Shaping a minibinder against an IPExxxVDY family protein

An isoleucine one residue from the end of the target chain offers a hydrophobic foothold in a site made largely of loops and rich in acidic side chains. The target is an IPExxxVDY family protein from a Flavobacteriales bacterium, possibly a single domain of it, and the binder is a helical minibinder of 71 residues. All structures are computed, and every statement about binding is a prediction drawn from a modelled interface rather than a measurement.

Target sequence: MKKQQLQFEIELDFALVGISCHLKDYRFVWLLNKALQSNFIKTKQFCLQESECCFSQFEYPMELSIAYIFANRSATGYLVNRKPQVDYWLKLEEPENERLYKWVEEIRTIPQVLVAYEEGVEKIKEQFIF

Starting design: QNPYPPGSPEAKRLERQLERKMKTFAQIEEKVKGNPAKRKYVDEFYEFEEKTSDKAEIIEKYKEIIQRILQ

The isoleucine is I129. The binder's third helix rests on it and on the target's F130, while the first helix runs past the target's I10, D13, L64 and E94. Each mutant is made from, and compared with, the working design, meaning the best so far. Mutations always refer to the binder.

Q17R replaces a first-helix glutamine that hydrogen-bonds to the target's Y68. Engineered into the working design, it is predicted to loosen binding. Arginine keeps that bond, meets the target's I66 and forms a salt bridge with its E93, while binder I28 leaves I129. The longer side chain may shift the helix at a cost the salt bridge cannot repay.

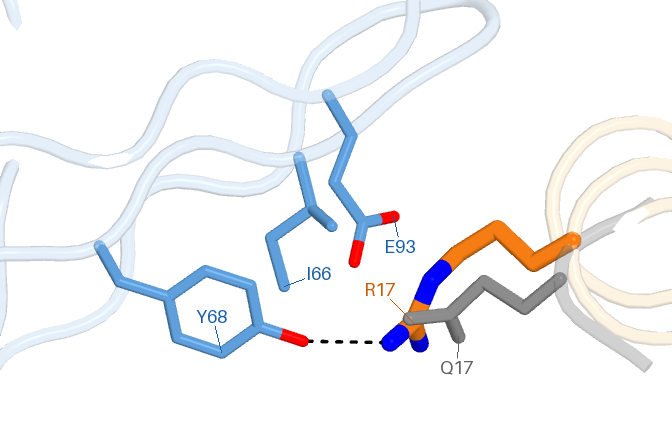
Q17R beside target I66, Y68 and E93, with the old side chain gray, the new one orange and target residues blue. The close-ups each come from a single predicted structure, whose polar contacts are dashed; the description keeps to bonds found in a majority of the models.

K40A shortens a second-helix lysine with no lasting target contact. Once it is made, the modelled interaction is preserved. Alanine makes no contact either, as suits a position outside the interface, and the mutation is not retained.

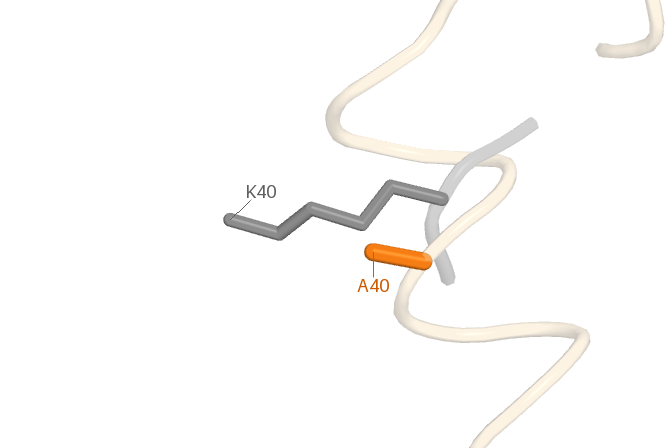
K40A, with no target residue near enough to draw.

V32Y+L70F changes a first-helix valine that has no stable contact and a third-helix leucine lying against the target's I129. With both in place, predicted binding is stronger, and this mutant becomes the working design. Binder Y32 stays clear of the target, F70 covers the target's E126 as well as I129, and binder Q17 gains a hydrogen bond to the target's E93. The broader aromatic surface is a plausible cause, although neither mutation is tested alone.

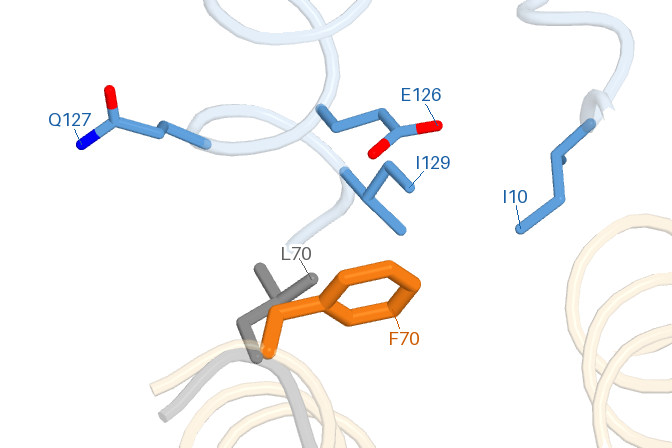
L70F among target I10, E126, Q127 and I129.

K31I+Q67K alters two polar contacts. Binder K31 lies on the target's F8 and I10 and pairs with E126, while binder Q67 hydrogen-bonds to the target backbone at C47 and Q49. The mutant is dropped, as it is predicted to bind worse. Isoleucine retains only I10, and the new lysine touches the target's F46 but loses the Q49 hydrogen bond. Either loss could be responsible.

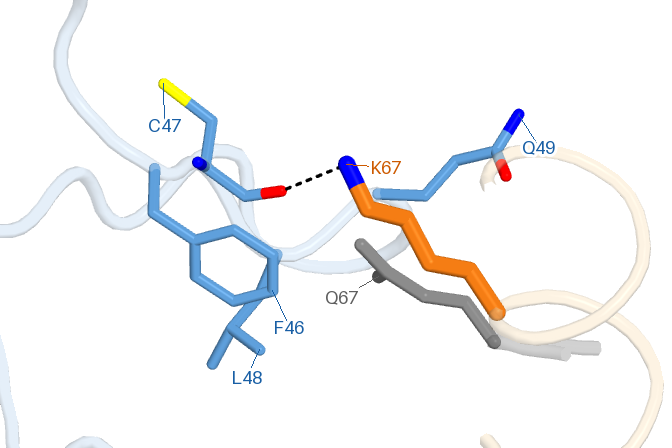
Q67K beside target F46, C47, L48 and Q49.

Q67M changes that third-helix glutamine alone, replacing the amide that bonds to the target's C47 and Q49. Predicted engagement of the target wanes. Methionine settles against the target's F46, L48 and Q49 but makes no hydrogen bonds, which suggests that nonpolar contact is a poor exchange for satisfying this stretch of backbone.

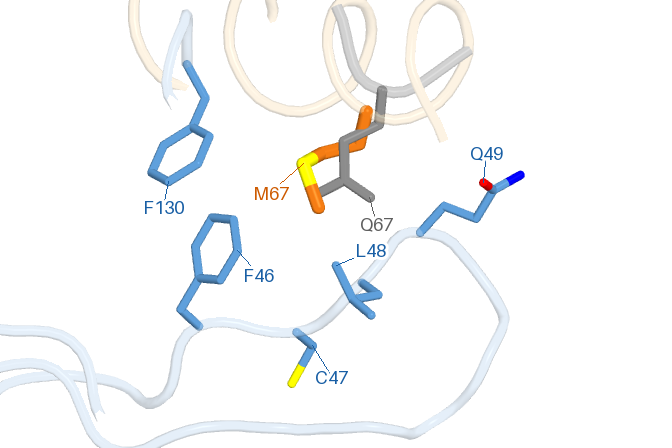
Q67M beside target F46, C47, L48, Q49 and F130.

F70D+Q71H replaces the phenylalanine on the target's E126 and I129, along with the terminal glutamine, which has no persistent contact in the working design. Together they are predicted to loosen binding greatly. The complex cannot be modelled with confidence, so new contacts are unknown. Aspartate would bring negative charge to a hydrophobic surface beside a glutamate, though the histidine may also contribute.

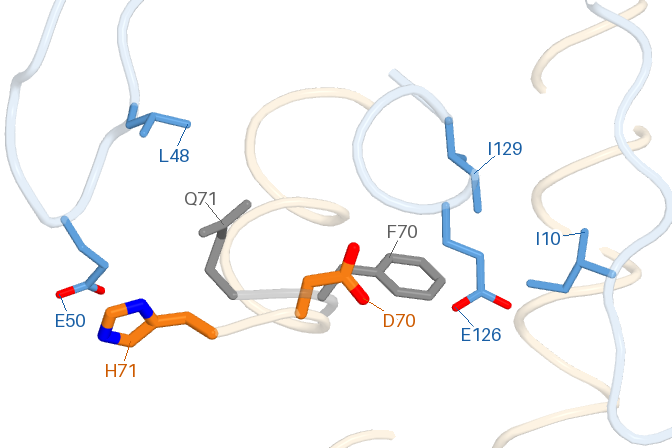
F70D+Q71H, laid onto the earlier design's pose, with target I10, L48, E50, E126 and I129.

E57L changes a third-helix glutamate that makes no regular contact with the target. Once it is made, the computed interaction stays about the same. Leucine also remains outside the interface, and although binder Q27 and E30 now touch the target's F8, the working design stands.

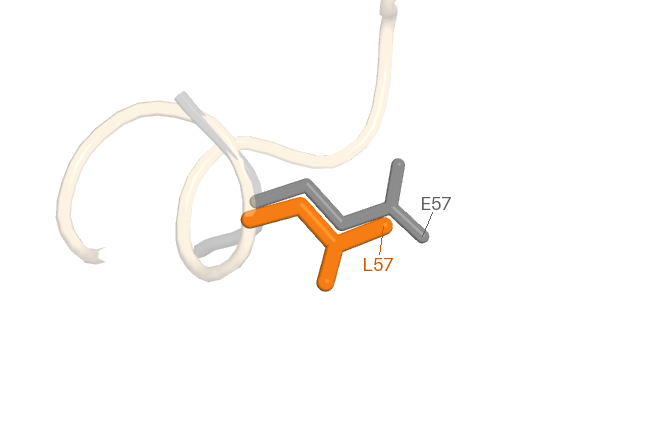
E57L, with no target residue within drawing range.

Q27S shortens a first-helix glutamine that rests on the target's I10 and E11 and hydrogen-bonds to the E11 backbone. With serine in place, predicted binding is weaker. The same contacts survive and new hydrogen bonds appear elsewhere, so the contacts do not explain the loss; serine may simply cover less surface.

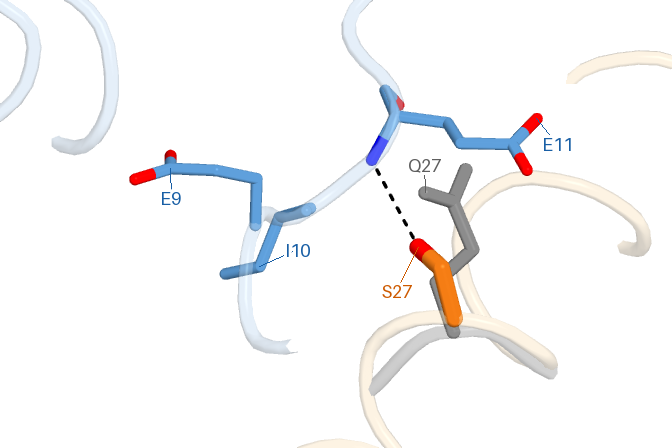
Q27S next to target E9, I10 and E11.

T24E replaces a first-helix threonine that only grazes the target's I10 and I129. This mutant is discarded, with far worse predicted binding. Glutamate brushes the target's E11, L12, D13 and I129, and binder Y62 loses its hydrogen bond to the I129 backbone. A larger, negative side chain probably sits badly between acidic and hydrophobic neighbours.

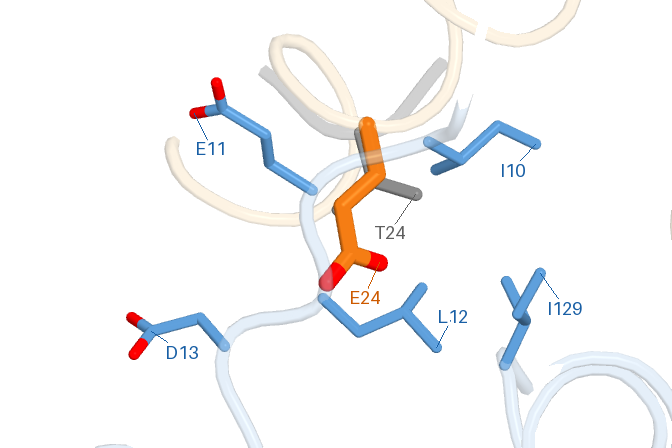
T24E amid target I10, E11, L12, D13 and I129.

R13K+Q17W changes two first-helix residues. The arginine lies on the target's P61 and L64 and bonds to the M62 backbone; the glutamine touches the target's I66 and bonds to Y68 and E93. Modelled engagement falls sharply. Lysine reaches only the target's E63, tryptophan keeps only the E93 bond, and binder Y62 again loses its backbone bond. Both substitutes seem to fit less well, but their shares cannot be separated.

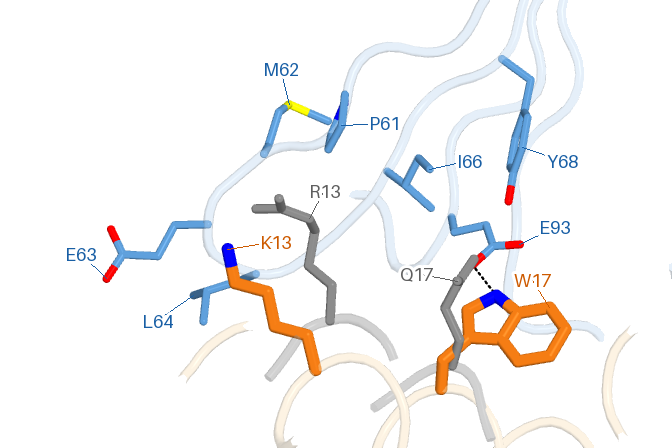
R13K+Q17W with target P61, M62, E63, L64, I66, Y68 and E93.

Q67Y puts an aromatic ring in place of the glutamine bonded to the target's C47 and Q49 backbone. In the working design, it is predicted to loosen binding severely. Tyrosine leans on the target's L48 and Q49 without either hydrogen bond. As with methionine, the missing amide is the likely problem, perhaps compounded here by bulk.

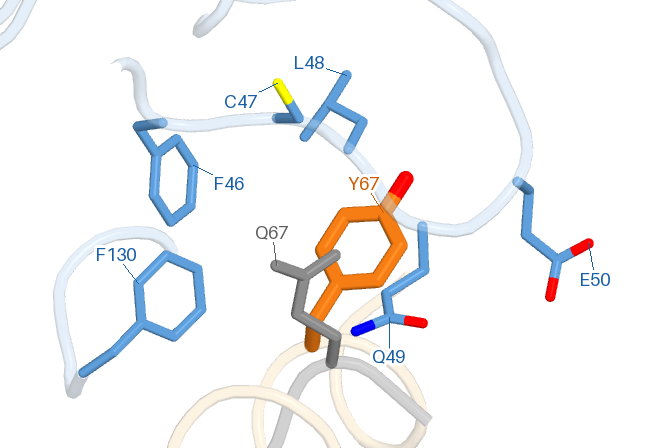
Q67Y beside target F46, C47, L48, Q49, E50 and F130.

Q27E gives a negative charge to the position lying on the target's I10 and E11. Once it is made, the predicted interaction is undermined. The packing and backbone hydrogen bond remain, but the new carboxylate sits close to that of E11, and repulsion probably offsets an otherwise similar fit.

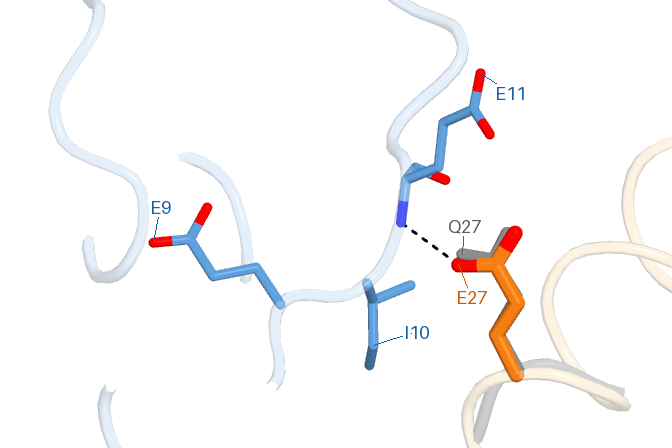
Q27E next to target E9, I10 and E11.

Q27K+I66E changes the same glutamine on the target's I10 and E11, together with a third-helix isoleucine that rests on the target's I129 and F130. With both in place, predicted binding is much weaker, and no reliable pose emerges. Placing glutamate against hydrophobic side chains is likely to be costly, but lysine at position 27 is never examined separately.

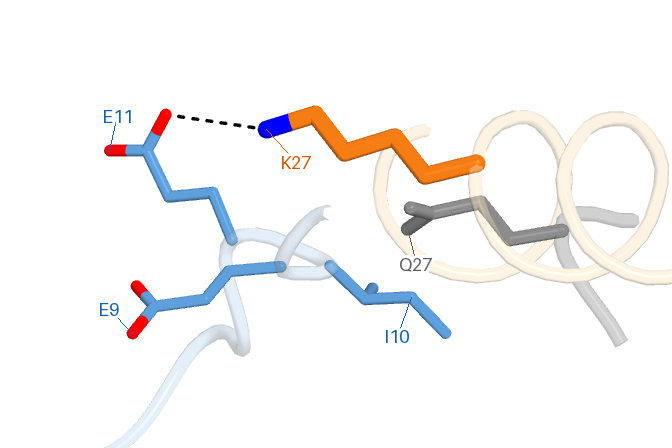
Q27K next to target E9, I10 and E11.

P9I replaces a proline near the start of the first helix that has no sustained target contact. The mutant is predicted to bind better and is kept as the working design. Isoleucine packs against the target's E63, while binder R13 adds a hydrogen bond to the E63 backbone and reaches the target's I66. The new side chain appears to extend the interface and help seat the arginine.

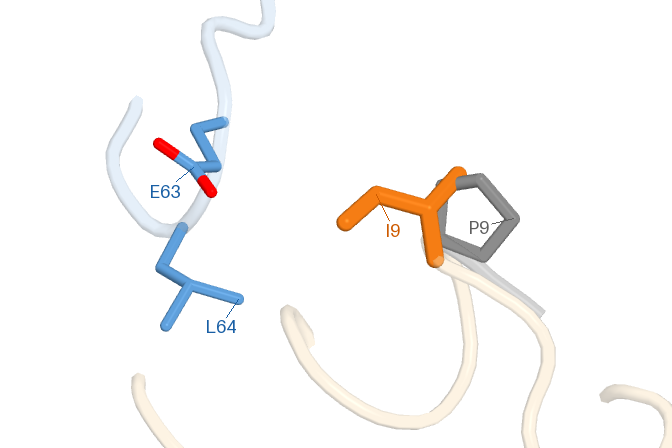
P9I near target E63 and L64.

K12P changes a first-helix lysine in only glancing contact with the target's L64. Predicted engagement wanes steeply. Proline hardly meets L64 either, but binder I9 leaves the target's E63 and binder R13 loses its newly gained contacts. Proline lacks the backbone NH needed within a helix, so it probably distorts this segment.

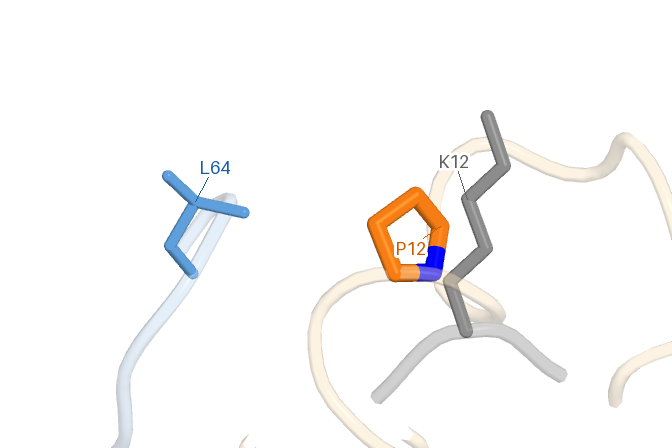
K12P near target L64.

I9N+F70I replaces the isoleucine on the target's E63 and the phenylalanine on its E126 and I129. Introduced into the working design, the pair is predicted to loosen binding. Asparagine only skims E63, and the new isoleucine keeps I129 but trades E126 for the target's Q127. Less nonpolar coverage at either end of the interface could account for the result.

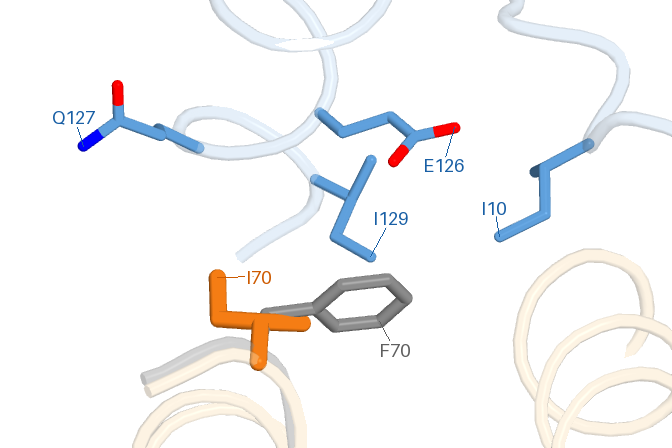
F70I among target I10, E126, Q127 and I129.

The best design overall is therefore the P9I mutant, carrying P9I+V32Y+L70F relative to the start. It is predicted to bind far better than the starting design, and its interface is modelled with confidence.

Final design: QNPYPPGSIEAKRLERQLERKMKTFAQIEEKYKGNPAKRKYVDEFYEFEEKTSDKAEIIEKYKEIIQRIFQ

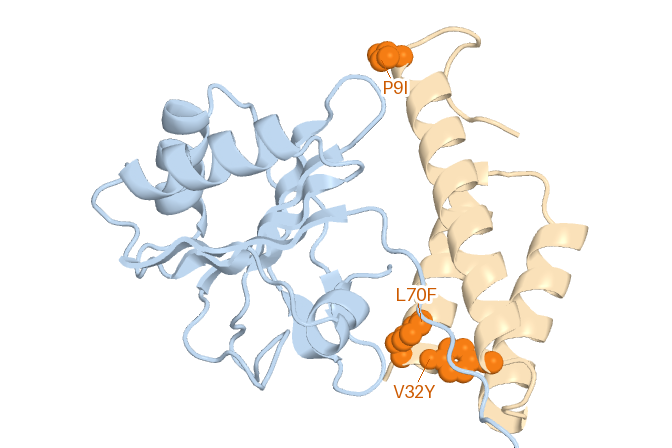
The final complex, with the target pale blue, the binder pale orange and side chains that differ from the start shown as orange spheres.

For this target, the predictions favor hydrophobic cover on I129 and F130, supplied by isoleucine at binder position 66 and phenylalanine at 70, with binder Y62 bonding to the I129 backbone. They favor neutral glutamines at binder positions 67 and 27, which hydrogen-bond to the target backbone at C47 and Q49 and at E11, and another at 17, facing the target's E93. The target loop from P61 to L64 appears best served by isoleucine at binder position 9 and arginine at 13. Binder R16, R20 and K31 complement the target's acidic D13, E93, E94 and E126, although none is tested alone.

The predictions disfavor acidic side chains at binder positions 24 and 27, and probably at 66 and 70, where the evidence comes from double mutants. They also argue against shrinking position 27, enlarging position 17, giving up the amide at 67 and placing proline at 12. The changes tried away from the interface, at 40 and 57, make little predicted difference.